Mutating a nanobody against the copper chaperone PCu(A)C

The target is the copper chaperone PCu(A)C from Alphaproteobacteria: MFRRLSLAIFMLTAGLASASCGSPSGELLVENAWARETPEGAPNGAIYLTIRNNTGSDDQLISAASSLARHVGLHTSGEEDGMMRMRPIDSVAIASGSTAQLKPAGDHIMLMGLEKRLEAGTRIPLTLQFEIAGEKTIDVRVIGMTDSPD

The starting nanobody, numbered sequentially along its chain, is: QVQLQESGGGLVQAGGSLKLSCTASGLTSDINAMGWFRQIARKKREFVASIYLVGGKTNYLDSVKGRFIISRDDAKNTLYLQMNSLKPEDTAVYYCAAPPVGGSMGFVDEISYWGQGTQVTVSS

A model of the two together, with the target as the first chain:
Amino acid sequence: MFRRLSLAIFMLTAGLASASCGSPSGELLVENAWARETPEGAPNGAIYLTIRNNTGSDDQLISAASSLARHVGLHTSGEEDGMMRMRPIDSVAIASGSTAQLKPAGDHIMLMGLEKRLEAGTRIPLTLQFEIAGEKTIDVRVIGMTDSPD
Amino acid sequence: QVQLQESGGGLVQAGGSLKLSCTASGLTSDINAMGWFRQIARKKREFVASIYLVGGKTNYLDSVKGRFIISRDDAKNTLYLQMNSLKPEDTAVYYCAAPPVGGSMGFVDEISYWGQGTQVTVSS
């Protein structure tokens, strides 16, 4: 006579369906941006810098812009048939957890059709466009002909 | 694109003179400086002399100052190194060199364009 005790243990298996997404553990940093001064009337300049990708995703530098030049392009230098050649490229790849260095005799940002010469001791703004990180505006220090960039 | 070709090397007695030439082709207005490096056997290349292509400012390695004269002929796209009072210590392969846009002759790692080199041998 009388009273069922139903102990329904509802095991709520909260399956944490958290796939371990590659969450960004850091940011994409642009460091040590420099250009060397140009002589009066020089048509072009170059910007060199370091990109450190501390994010969880591969990224690419896809373009740059400056009001000081009519056109800004990405270029590489490499040895072909025993000779160093410079050519335009569409992007600079920066794998997750890696560093890309834009340096003389390598990859660089070309300022084409300078409106005025680059003067040592000045700073110029540069806007960079990354595929994933988006837009970043940086200051580029202009160094003298014999100055070390480091 | 940019090609550098040296000539004028050879064998000379101590106290003698040589004039090196470097013919450049494919130069763009991006190149702001040119110069010379040398490589003594089994050593790193060392800076010898440079000239700015605008304004003509020159720089020299201290040990060659007053003996070597860098100059250029704009019409021929030719760089020269007049080497006087040569010493056995000047024996080396001499390289014509240029940095890329924004590079400096003062830093060997910033040089993009190298000639093939010309041997200079100074006998005692």

All structures and binding outcomes here come from computation, not measurement.

The first design makes the mutation Y52M in CDR2. This variant will presumably bind about as well as the starting nanobody, which remains the template, the best design so far. The binder's Tyr52 rests against target Met145, whereas methionine finds no lasting partner. Small contacts come and go elsewhere, and the aromatic ring appears dispensable.

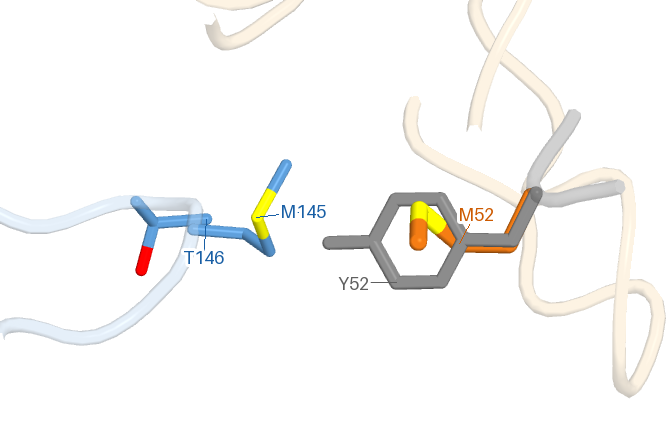
Y52M is shown near target Met145 and Thr146, with the old side chain gray, the new one orange and target residues blue. In every panel, a dashed line is a polar contact in that particular model; the text goes by what most predictions agree on, which may be fewer bonds.

The next design pairs P100E with S104G in CDR3. Against the template, the predicted advantage goes to the variant by a wide margin. Glu100 keeps proline's contact with target Pro104 and adds hydrogen bonds to target Tyr48 and the Ala105 backbone. Gly104 gives up serine's packing against target Arg36 and its hydrogen bond to the Met145 backbone. The new polar bonds may help, as may a more flexible loop, but the two effects cannot be separated. This design becomes the template.

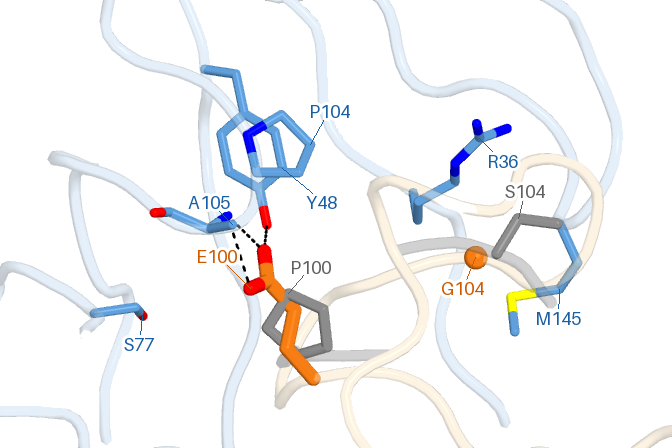
P100E and S104G are shown with target Arg36, Tyr48, Pro104, Ala105 and Met145.

Swapping in G102L, also in CDR3, is expected to leave the nanobody a weaker binder. Gly102 only grazes the target, while leucine lies against target Asn44, Gly45, Ala46, Met86 and Met110. Further along the loop, however, the binder's Phe107 leaves target Asp147 and Ser148 for Pro104. Making room for leucine may displace the loop at a cost that outweighs the added packing, so glycine stays.

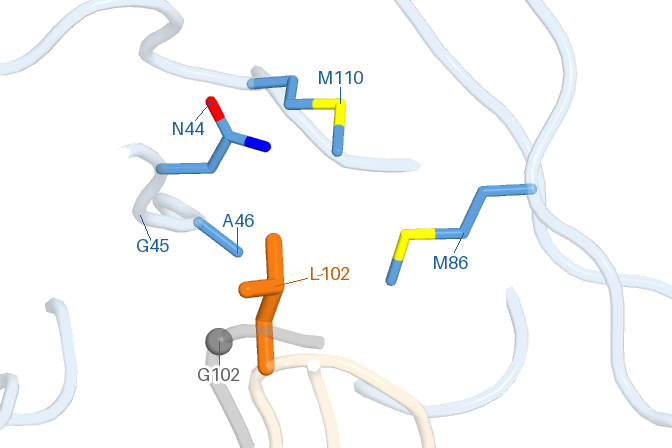
G102L is shown with target Asn44, Gly45, Ala46, Met86 and Met110.

From what the model says, G104I likely diminishes binding severely. The binder's Gly104 sits at the edge of contact with target Arg36 and Met145, and with isoleucine there the nanobody cannot be placed reliably on the target. That leaves no new contacts to inspect, but a bulky, branched side chain plausibly does not fit where serine and glycine do. The template is unchanged.

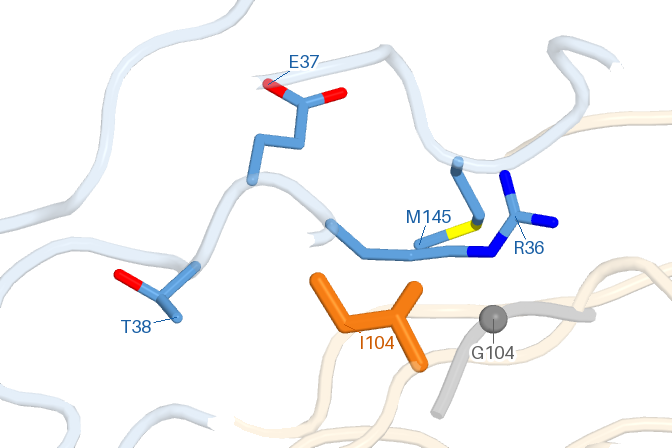
G104I is shown with target Arg36, Glu37, Thr38 and Met145.

The F107L variant is predicted to bind more strongly than the template. At this CDR3 position, phenylalanine lies against the target's polar Asp147 and Ser148, whereas leucine meets target Trp34 and Pro149. Those two rings probably make better partners for a hydrophobic side chain. The binder's Ala33 also gains contact with target Met145, and Leu107 joins the template.

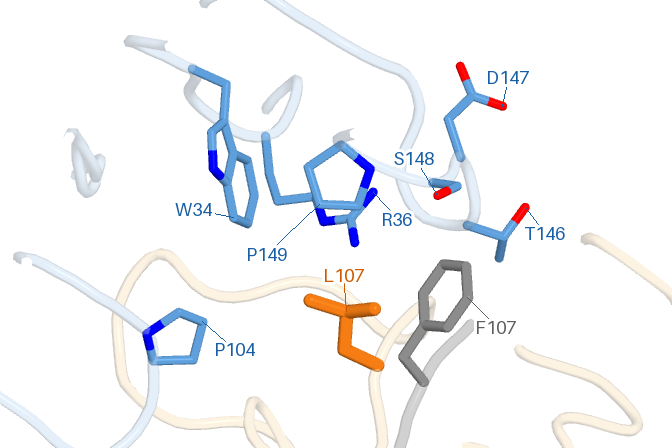
F107L is shown with target Trp34, Asp147, Ser148 and Pro149.

When E110I is set against the template, the computed advantage lies heavily with the template. Glu110 in CDR3 forms a salt bridge with target Arg36 and leans on target Pro104. Isoleucine has no charge to offer the arginine, and the variant yields no trustworthy binding arrangement. The salt bridge may therefore anchor the loop, and Glu110 is retained.

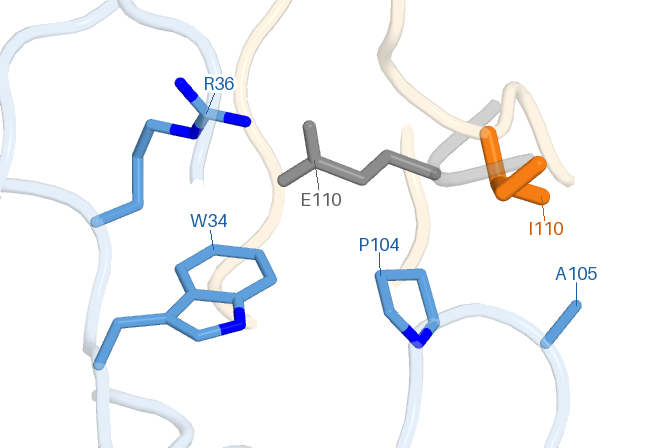
E110I is shown with target Trp34, Arg36 and Pro104.

Introducing E100P and Y113Q together is expected to make the nanobody a weaker binder. Restoring proline removes the hydrogen bonds to target Tyr48 and the Ala105 backbone, and the binder's Leu107 loses target Trp34. Position 113, at the end of CDR3, only brushes the target around Met83 with either side chain. The lost glutamate is thus the likelier cause, although this design does not isolate it. Neither mutation is kept.

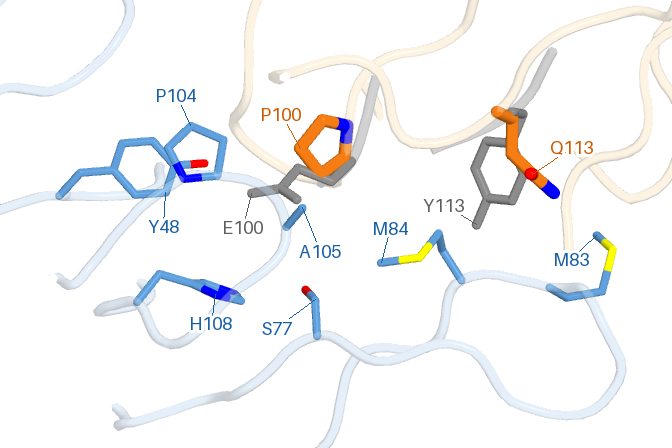
E100P and Y113Q are shown with target Tyr48, Met83, Met84 and Ala105.

According to the model, combining G102A with G104F likely reduces binding sharply. Both binder glycines lie lightly against the target near Arg36, and replacing them leaves no dependable picture of the complex. Phenylalanine may crowd position 104, as isoleucine seems to, though alanine could contribute too. The template keeps both glycines.

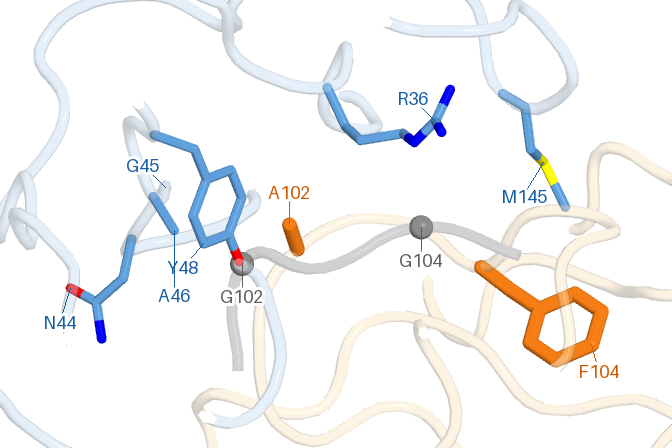
G102A and G104F are shown with target Arg36, Asn44, Gly45, Ala46 and Met145.

The G106D variant will presumably bind far more weakly than the template. Gly106 in CDR3 makes a backbone-to-backbone hydrogen bond with target Met145. Aspartate instead touches target Thr146, while the binder's Met105 loses its packing against Met145 and its Leu107 parts from target Trp34 and Pro149. New hydrogen bonds elsewhere, to target Thr146 and Ser77, apparently do not compensate. Glycine probably lets this stretch lie close to the target, and it stays.

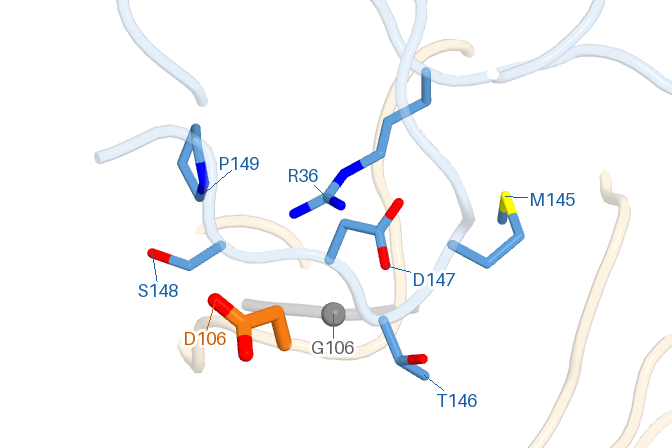
G106D is shown with target Met145, Thr146 and Pro149.

Another design combines S50G and Y52M in CDR2 with G103T in CDR3. In predicted binding, the variant has the advantage over the template. Position 50 hardly reaches the target before or after. Met52 keeps tyrosine's packing against target Glu37, Pro39 and Met145 but lacks its hydrogen bond to Glu37. Thr103 bonds to the backbone of that same glutamate, where Gly103 made only glancing contacts nearby.

Elsewhere, the binder's Val54 gains target Pro39, its Asn59 replaces Ala33 against target Met145, and its Glu100 trades bonds to target Tyr48 and Ala105 for one to Ser77. Threonine's new bond is a plausible source of the gain, since Y52M alone was neutral on an earlier template, but no single mutation can be credited. All three are carried forward.

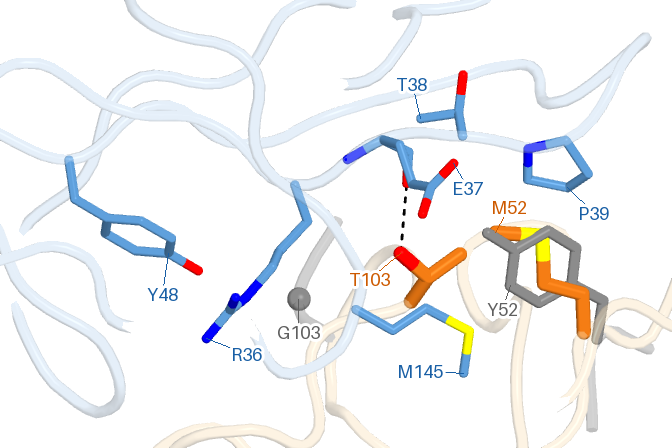
Y52M and G103T are shown with target Arg36, Glu37, Pro39 and Met145.

Swapping in N32M in CDR1 and V54L in CDR2 is expected to leave an about equally good binder. Both positions already touch target Pro39. Met32 extends to target Ala42 and Pro43, and Leu54 to Gly41, while the binder's Asn59 loses target Met145. Covering more of this target loop with hydrophobic side chains seems to bring little, and the template stands.

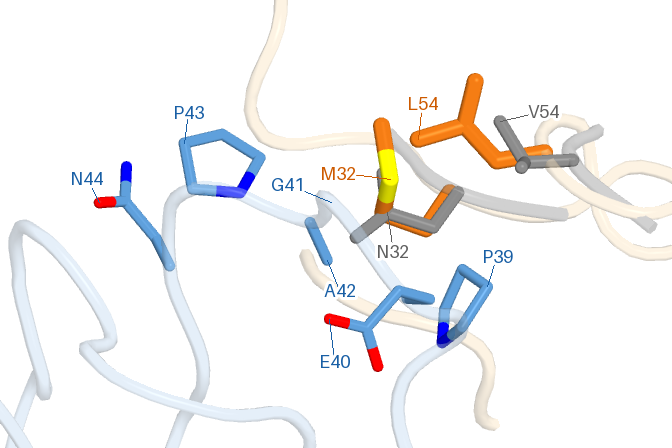
N32M and V54L are shown with target Pro39, Gly41, Ala42 and Pro43.

The model suggests that E100P, L107V and E110R together greatly diminish binding. In the template, these CDR3 positions hold the hydrogen bond to target Ser77, the packing against Trp34 and Pro149, and the salt bridge to Arg36, respectively. The variant has no credible placement. Arginine at 110 could repel target Arg36, but any of the three mutations may contribute, and none is kept.

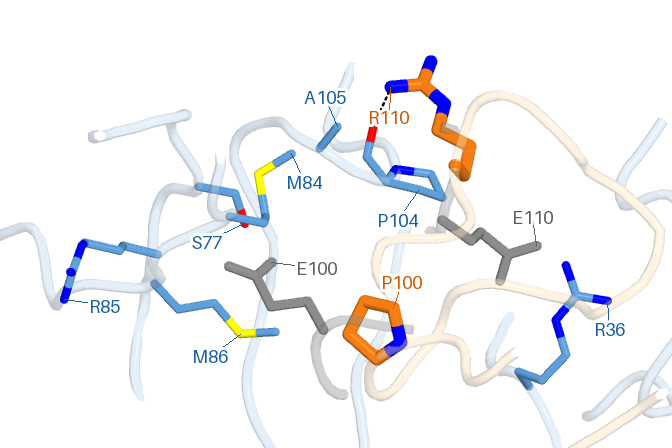
E110R and E100P are shown with target Arg36, Ser77, Met86 and Pro104.

The variant carrying M105F, E110W and S112I in CDR3 is predicted to bind much more weakly than the template. The binder's Met105 holds target Met145 through packing and a backbone hydrogen bond, while its Ser112 scarcely meets target Met84. The new complex is too uncertain to reveal contacts. Losing the charge at 110 fits the earlier results there, though added bulk may also matter. The template is retained.

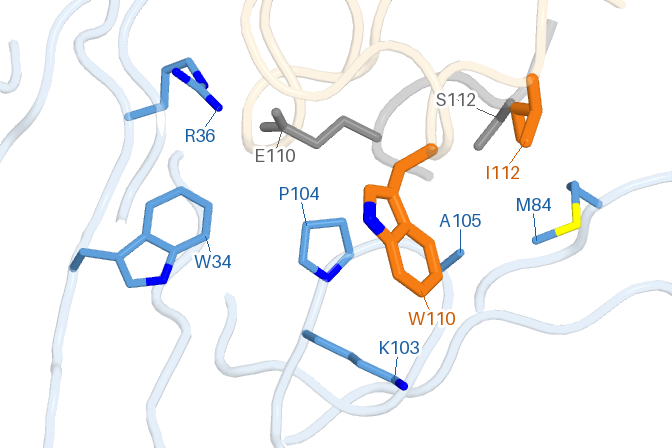
E110W and S112I are shown with target Trp34, Arg36, Met84 and Pro104.

Comparing T103R with the template gives the template a large predicted advantage. Threonine bonds to the backbone of target Glu37, whereas arginine reaches target Tyr48, Ser77 and His108 and forms hydrogen bonds there. Some packing is gained elsewhere, but the binder's Asp30, Asn59 and Val101 lose their respective contacts with target Asn44, Met145 and Met110. The long side chain may shift the whole nanobody, although the contacts alone do not explain so large a drop. Thr103 stays.

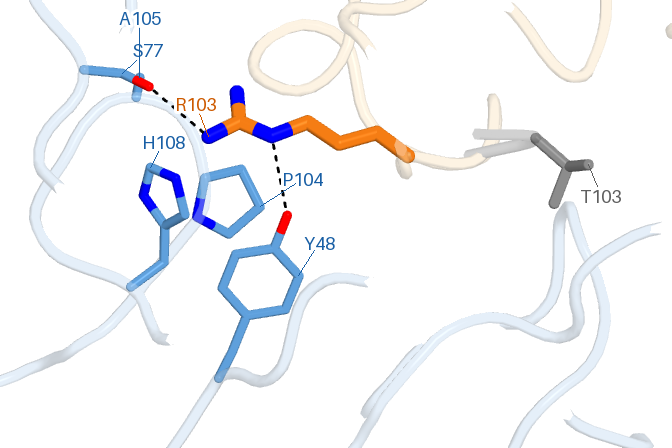
T103R is shown with target Tyr48, Ser77 and His108, with the old binder laid onto the new pose.

Swapping in S29V in CDR1 is expected to leave binding about the same. Serine only skims target Pro43 and valine makes no consistent contact, so this position seems peripheral. The template keeps serine.

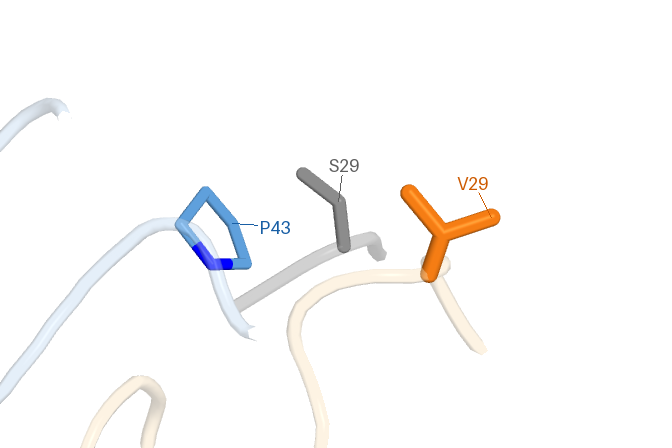
S29V is shown with target Pro43.

The best design overall carries S50G, Y52M, P100E, G103T, S104G and F107L. Its interface is modelled with confidence, and it is predicted to bind far better than the starting nanobody.

Its sequence is: QVQLQESGGGLVQAGGSLKLSCTASGLTSDINAMGWFRQIARKKREFVAGIMLVGGKTNYLDSVKGRFIISRDDAKNTLYLQMNSLKPEDTAVYYCAAPEVGTGMGLVDEISYWGQGTQVTVSS

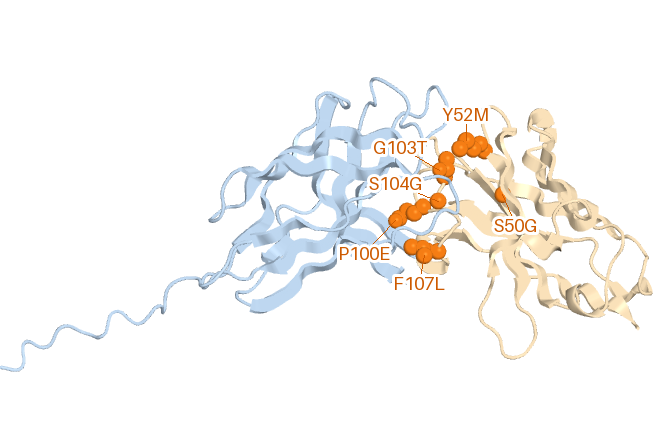
The whole complex is shown with the target pale blue, the binder pale orange and the side chains that differ from the start as orange spheres.

Against this target, the predictions favor an interface carried mainly by CDR3. They favor glutamate at 110 to pair with target Arg36, glutamate at 100 within reach of target Tyr48 or Ser77, and leucine at 107 against target Trp34 and Pro149. The binder's Val101 covers target Met110, its small, polar Thr103 bonds to the target's Glu37 backbone, and its Met105 and Gly106 pair backbones with target Met145. CDR2 supports the loop, with Met52 and Val54 against target Pro39 and Lys57 in a salt bridge with target Glu37.

The predictions also favor keeping glycine at binder positions 102, 104 and 106. They argue against bulk at 102 or 104, aspartate at 106, arginine at 103 and removing the negative charge at 110, and they show no benefit from the more hydrophobic side chains tried at 29, 32 and 54.